# Fitting a Minibinder to Acylphosphatase

A phenylalanine sits at the very end of this target's chain, offering a binder a broad aromatic face. The target is an acylphosphatase from Polyneoptera, and its partner here is a helical minibinder of 93 residues.

Target sequence: MGVQDVPAAIVSAEFEVFGQVQGVYFTKYCRDLSLQLGIGGWVKNTKTGTIVGKMQGERPKIEQMVDWLSKTGSPGSKIDRCDFGNWEYLARQEFRGFSIRF

Starting binder: QEMSEEENRRMMRLLRRIGRRLNSGEVTIEELQERVRRILSPDGRELFAQMLVQIKENGVEELDEDELYQALQSMKEVFSDEELREIMRVLSQ

Predicted complex (target, then binder):
Amino acid sequence: MGVQDVPAAIVSAEFEVFGQVQGVYFTKYCRDLSLQLGIGGWVKNTKTGTIVGKMQGERPKIEQMVDWLSKTGSPGSKIDRCDFGNWEYLARQEFRGFSIRF
Amino acid sequence: QEMSEEENRRMMRLLRRIGRRLNSGEVTIEELQERVRRILSPDGRELFAQMLVQIKENGVEELDEDELYQALQSMKEVFSDEELREIMRVLSQ
């Protein structure tokens, strides 16, 4: 008998990406990947040269997004660090898609 | 070809005008989307719609010039300079 699977919880986190991350379509790639993974939330450029956002989705998908935000980024980006915070478990996603905030 | 400083200023004036007209009810998001429909991909139309919602909600017409310039730089992360020129052409008088 296998271990009973528990439905994945919705995980919510906020992020800030540091590095050479603006001017390289980071927010567009972030949105596209998030939509592919069923992650809701938003992302934007900051006036200080970073990328910030909020993401909510199933844990395995959020883990993939954490890896992308931390290690890969958009083509041409150079990620120095990504900070994550405000981790929560939610019963339901609060966003119906993933948007770029201008 | 990158947009010139004059094109940047024209785009910023256009954004402010769009904000005023959306918030006064003079124009709708649907009307603006229809005007750009032929020059944007389906994905570009969705991104443009998201942008228009934010222009309406965030009071872009009230932004100072530095904030508006930042908004324009954010648009350049999504739309190419060619797409921005076409948007300006179609949405200008």
């Amino acid at each position: 008998m296998g271990v009973q699977d528990v439905p994945a919880a919705i995980v919510s986190a906020e992020f800030e990406v540091f590095g050479q991350v603006q001017g390289v379509y980071f927010t567009k790639y972030c949105r596209d990947l998030s939509l592919q993974l069923g992650i809701g939330g938003w992302v934007k450029n900051t006036k200080t040269g970073t990328i910030v956002g909020k993401m909510q989705g199933e844990r395995p998908k959020i883990e993939q997004m954490v890896d992308w935000l931390s290690k890969t980024g958009s083509p041409g980006s150079k990620i120095d660090r990504c900070d994550f915070g405000n981790w929560e478990y939610l019963a339901r996603q609060e966003f119906r898609g993933f948007s770029i905030r201008f | 070809q990158e947009m010139s400083e004059e094109e940047n200023r024209r785009m910023m004036r256009l954004l402010r005008r769009i904000g005023r007209r959306l918030n006064s009810g003079e124009v709708t998001i649907e009307e603006l989307q229809e005007r750009v429909r032929r020059i944007l991909s389906p994905d570009g139309r969705e991104l443009f719609a998201q942008m228009l919602v934010q222009i309406k909600e965030n009071g872009v017409e009230e932004l100072d010039e530095d904030e508006l310039y930042q908004a324009l730089q954010s648009m350049k992360e999504v739309f190419s300079d060619e797409e921005l020129r076409e948007i300006m052409r179609v949405l200008s008088q």

Binder helix 3 lies along the target's Lys28 and Arg31, helix 4 reaches the loop around its Gly23, and both meet that terminal residue, Phe102. Every structure and outcome here comes from computation, not laboratory measurement. Each mutant is compared with the baseline, the best design so far.

## Around Phe102 and the charged helix

Problem: What does Ala71→Val do in binder helix 4?

Solution: It is predicted to boost binding. Alanine has no consistent contact, whereas valine just reaches the target's Phe102, probably adding a little nonpolar cover. Val71 joins the baseline.

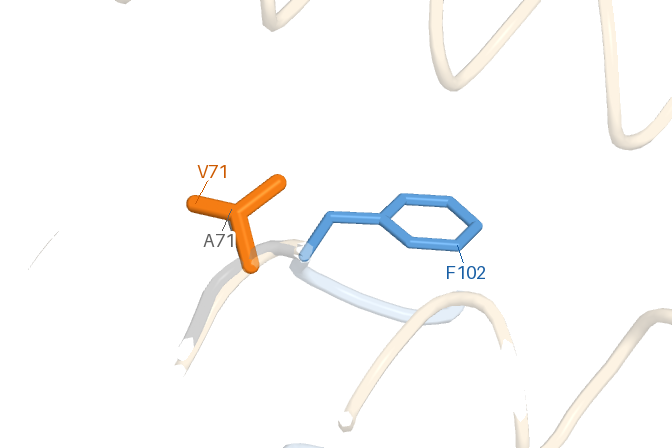
Ala71→Val beside Phe102, with the old side chain gray, the new one orange and target residues blue. Here and below, any dashes link polar atoms that lie close in one sampled model; only those that persist from model to model count as bonds in the text.

Problem: How does Asp43→Ser fare in helix 3?

Solution: Predicted binding is sharply reduced. Asp43 forms salt bridges with the target's Lys28 and Arg31, despite sitting near its negative Asp32. Neutral serine cannot make those bridges, which may be why the mutant has no reliable placement.

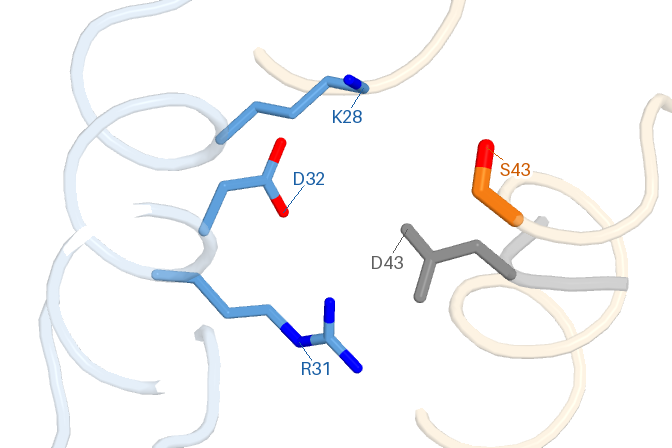
Asp43→Ser with target Lys28, Arg31 and Asp32.

Problem: What follows from Val78→Ser in helix 4?

Solution: The mutant is far less likely to bind, by the model. Val78 rests against the target's Ile100 and Phe102, while the serine version cannot be docked with confidence. A small polar group probably suits these greasy surroundings poorly.

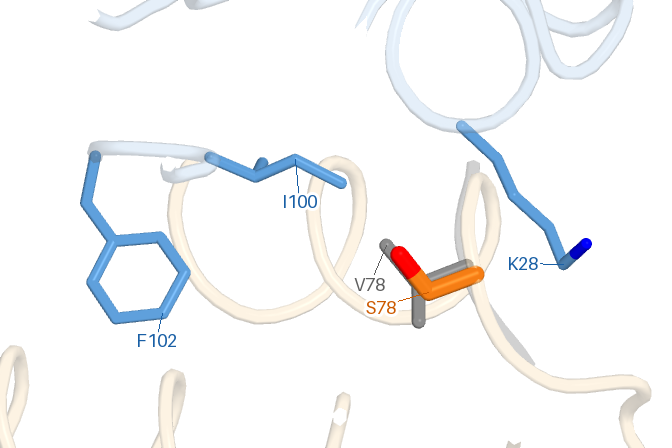
Val78→Ser with target Lys28, Ile100 and Phe102.

Problem: And Asp43→Glu, which keeps the charge?

Solution: This is predicted to diminish binding severely. Aspartate's pairing with the target's Lys28 and Arg31 gives way to an uncertain complex. Reach seems to matter too, since an extra methylene may misplace the carboxylate.

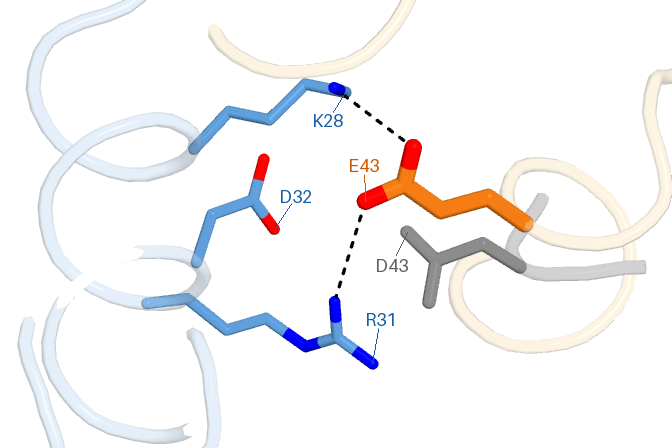
Asp43→Glu with target Lys28, Arg31 and Asp32.

Problem: What about Phe79→Met, in the loop after helix 4?

Solution: Predicted binding falls steeply, and no dependable arrangement emerges. Phe79 only grazes the target's Tyr25, too little to explain the loss. Its ring may support the binder's own shape.

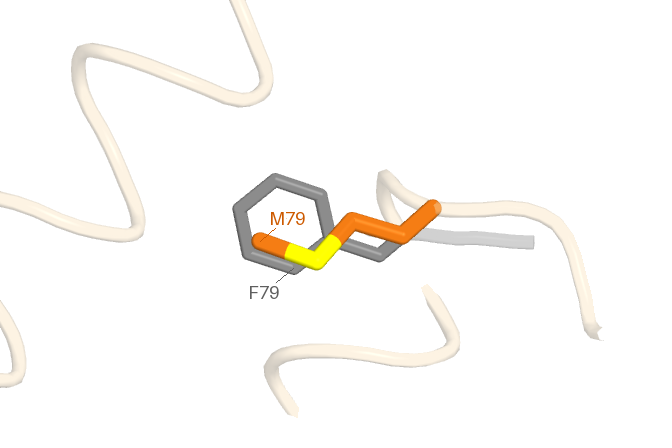
Phe79→Met, with the mutant overlaid on the baseline's pose.

Problem: What does Leu47→Ile change in helix 3?

Solution: Predicted binding is improved. Leucine lies against the target's Lys28 and Arg31, whose long side chains have nonpolar stems. Isoleucine keeps those contacts and adds Phe102, suggesting that its earlier branch fits better. Ile47 is carried forward.

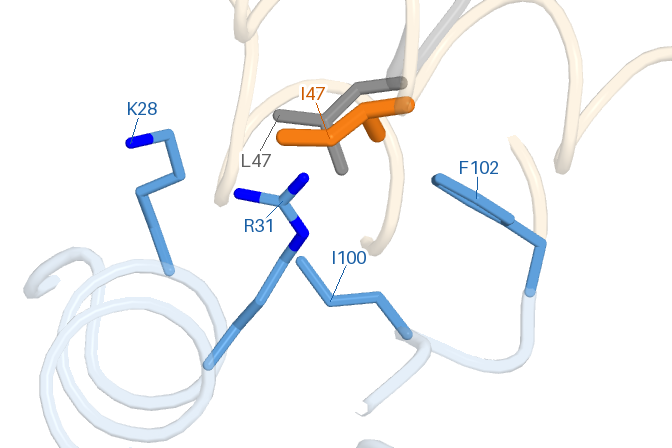
Leu47→Ile with target Lys28, Arg31, Ile100 and Phe102.

Problem: Where does Ile47→Gln lead?

Solution: By the model, binding becomes much less likely. Isoleucine spans the target's Lys28, Arg31 and Phe102, but with glutamine the binder's position is unresolved. Burying a polar amide there is probably costly.

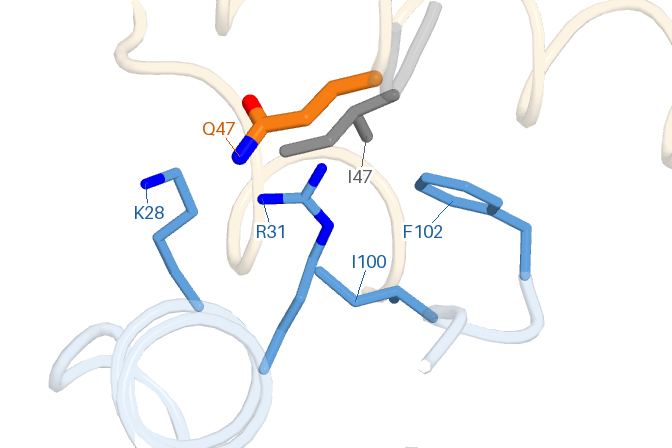
Ile47→Gln, overlaid on the baseline's pose, with target Lys28, Arg31, Ile100 and Phe102.

## Helix 4 and the Gly23 loop

Problem: What do Lys76→Tyr and Glu77→Thr do together?

Solution: The pair is predicted to diminish binding greatly. Lys76 only brushes the target's Tyr25. Glu77 leans on the target's Gln22 and Gly23 and hydrogen-bonds to the backbone of Gly23, Tyr25 and Phe26. The mutant has no trustworthy fit, perhaps for want of that carboxylate, though neither substitution is tested alone.

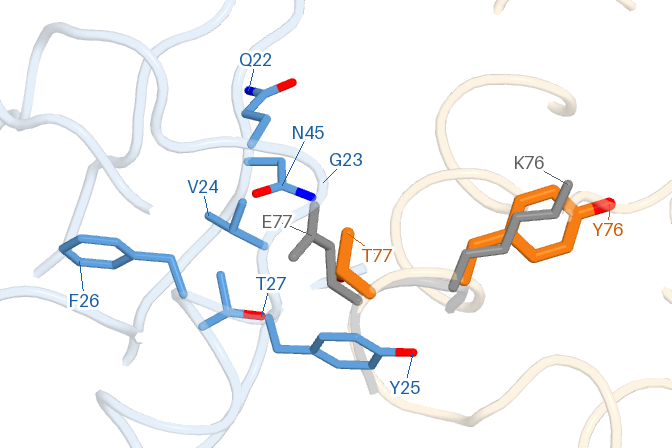
Lys76→Tyr and Glu77→Thr, overlaid on the baseline's pose, with target Gln22 through Thr27 and Asn45.

Problem: How about Glu61→Asp with Glu77→Asn?

Solution: Predicted binding is heavily reduced, leaving the docking uncertain. Glu61, in a binder loop, has no lasting target contact. Suspicion falls on position 77, where a neutral amide should attract backbone NH groups less than a carboxylate does, but the effects cannot be separated.

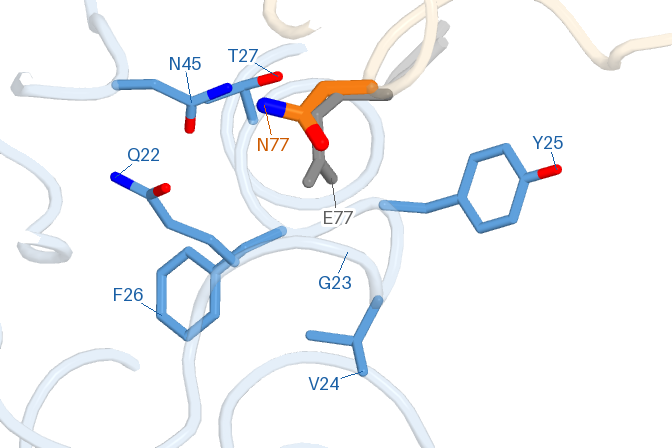
Glu77→Asn, overlaid on the baseline's pose, with target Gln22 through Thr27 and Asn45.

Problem: What happens with Glu77→Leu alone?

Solution: This mutant is much less likely to bind, by the model, and finds no convincing position. Leucine's side chain cannot accept glutamate's hydrogen bonds from the target loop, so the site appears to need polar partners.

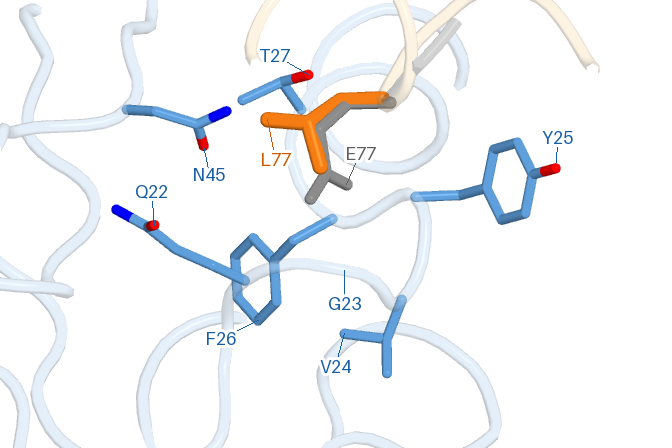
Glu77→Leu, overlaid on the baseline's pose, with target Gln22 through Thr27 and Asn45.

Problem: What is the effect of Ser74→Thr, a turn earlier in helix 4?

Solution: Predicted binding is essentially unchanged. Threonine keeps serine's contact with the target's Phe102 and adds a hydrogen bond to its Asn45, while binder Val78 loses touch with Ile100 and Phe102. Gain and loss may cancel. Ser74 stays.

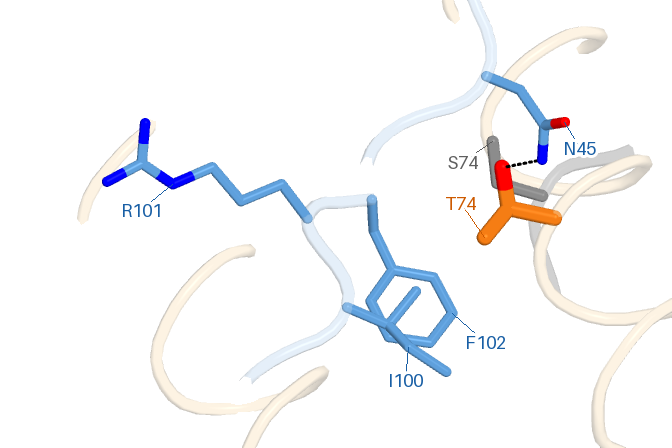
Ser74→Thr with target Asn45, Ile100, Arg101 and Phe102.

## Helix 3, the terminal strand and the rim

Problem: How does Asp43→Leu compare?

Solution: It is predicted to diminish binding drastically, with no credible complex. In this baseline's model, Asp43 shows only its proximity to the target's Asp32, so the contacts don't explain the loss. The earlier salt bridges suggest that a short acid still suits this spot.

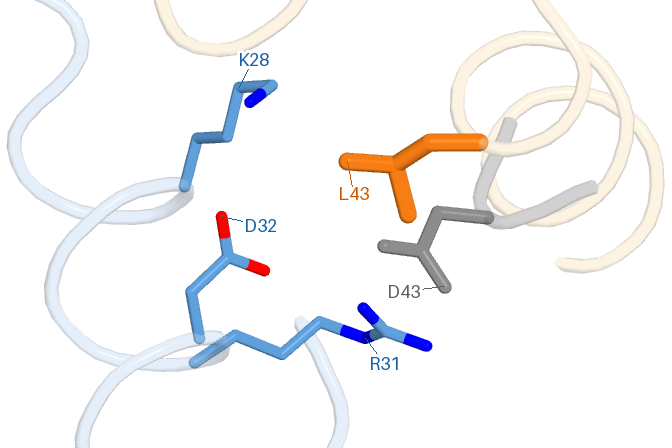
Asp43→Leu with target Lys28, Arg31 and Asp32.

Problem: What comes of Gln54→Trp in helix 3?

Solution: Predicted binding drops a long way. Gln54 hydrogen-bonds to the backbone of the target's Ile100 and Phe102, whereas the tryptophan mutant has no settled orientation. A bulky indole probably cannot reproduce the amide's bonding pattern.

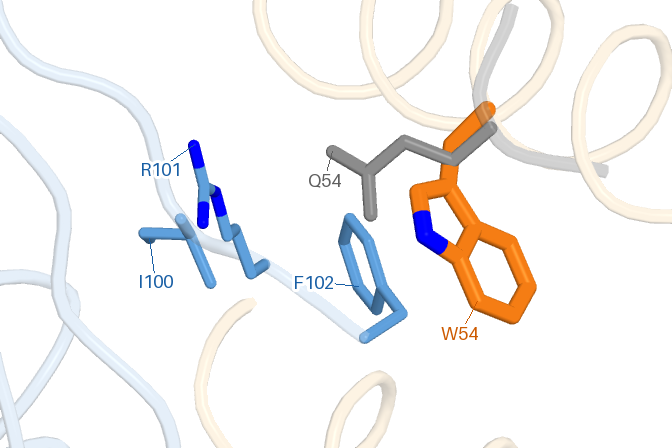
Gln54→Trp with target Ile100, Arg101 and Phe102.

Problem: What do Val53→Ala and Phe79→Tyr do as a pair?

Solution: The mutant is more likely to bind, by the model. Position 53, in helix 3, has no regular target contact with either residue. Phe79 has none in this baseline, while tyrosine skims the target's Tyr25, and binder Val78 loses its contacts with Ile100 and Phe102. These shifts don't clearly explain the gain, and neither substitution can take the credit. Both enter the baseline.

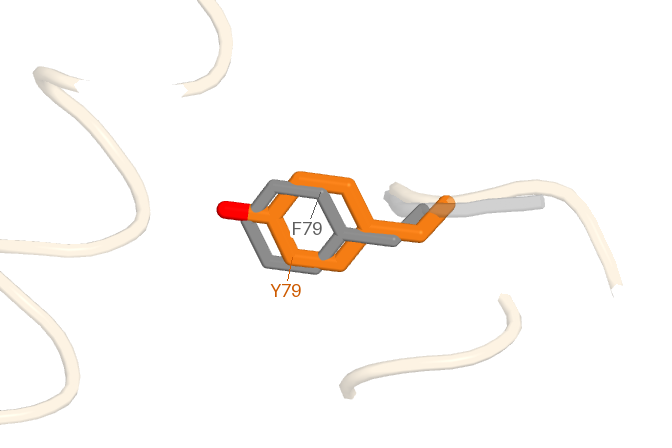
Phe79→Tyr, with no target residue near enough to draw.

Problem: What about Gln54→Glu, a residue of similar shape?

Solution: Predicted binding is greatly reduced. Glutamate touches the target's Arg101 and Phe102 and keeps a backbone bond to Phe102, while binder Ser74 gains a hydrogen bond to Asn45. However, the bond to Ile100's backbone disappears. Glutamine's amide can both donate and accept hydrogen bonds, which is probably what this strand needs.

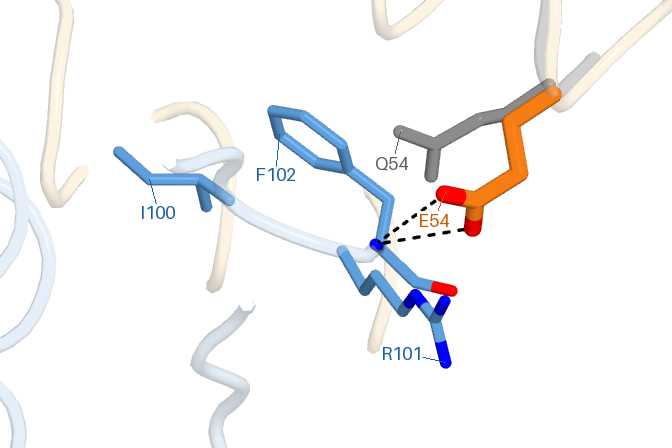
Gln54→Glu with target Ile100, Arg101 and Phe102.

## The Gly23 loop and the binder's N-terminus

Problem: What does Glu77→Asp do?

Solution: The substitution is predicted to boost binding. Glutamate contacts the target's Gln22, Gly23, Tyr25 and Asn45, bonding to the backbone of Gly23, Tyr25 and Phe26. Aspartate still rests on Tyr25, but bonds to the backbone of Gly23, Val24, Tyr25 and Thr27, and also to the side chains of Thr27 and Asn45. The shorter arm seems to seat the same charge better among these donors. Asp77 is kept.

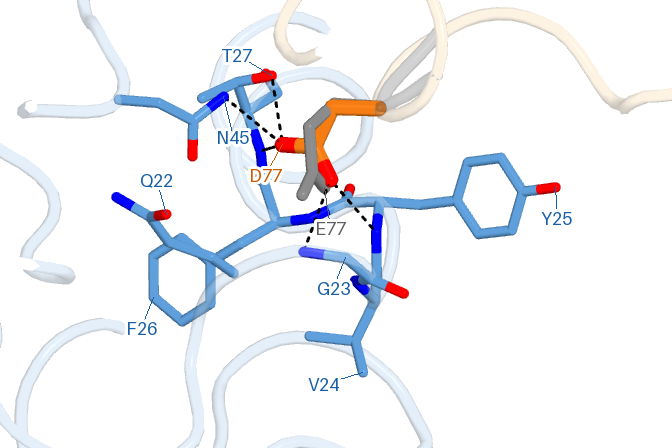
Glu77→Asp with target Gln22 through Thr27 and Asn45.

Problem: What follows from Ser4→Thr in the opening loop and Asn8→Asp in helix 1?

Solution: Predicted binding is about the same. Neither position engages the target consistently before or after, which probably explains the indifference. The baseline stands.

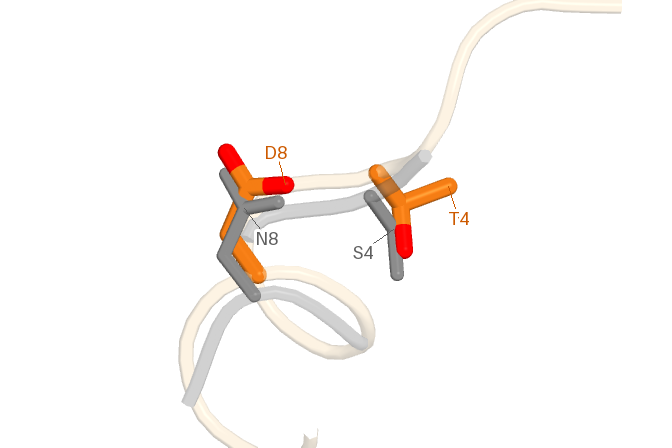
Ser4→Thr and Asn8→Asp, with no target residue near enough to draw.

## What this target wants

The best design carries Leu47→Ile, Val53→Ala, Ala71→Val, Glu77→Asp and Phe79→Tyr. Its interface is confidently modelled, and its predicted binding is far better than the starting binder's.

Final binder: QEMSEEENRRMMRLLRRIGRRLNSGEVTIEELQERVRRILSPDGREIFAQMLAQIKENGVEELDEDELYQVLQSMKDVYSDEELREIMRVLSQ

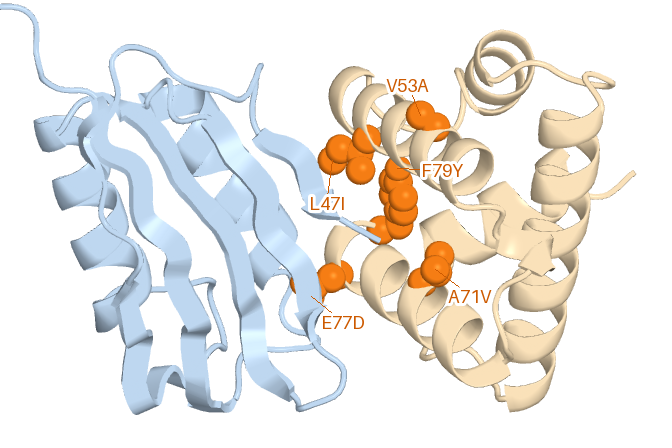
The final complex, with the target pale blue, the binder pale orange and side chains that differ from the start as orange spheres.

The predictions favor a short acid at binder position 77, nestled against the target's backbone from Gly23 to Thr27. They favor another at 43, facing the target's Lys28 and Arg31, with binder Glu46 also pairing with Arg31. The target's Phe102 suits a mostly nonpolar surround of binder Ile47, Met51, Val71 and Met75, with serine or threonine at 74. Its terminal backbone prefers the neutral amide of binder Gln54.

The modelled results argue against removing the charge at 43 or 77, lengthening Asp43, putting bulk or an acid at 54, and placing polar residues at 47 or 78. They also favor an aromatic ring at 79 over methionine, even though that position hardly meets the target.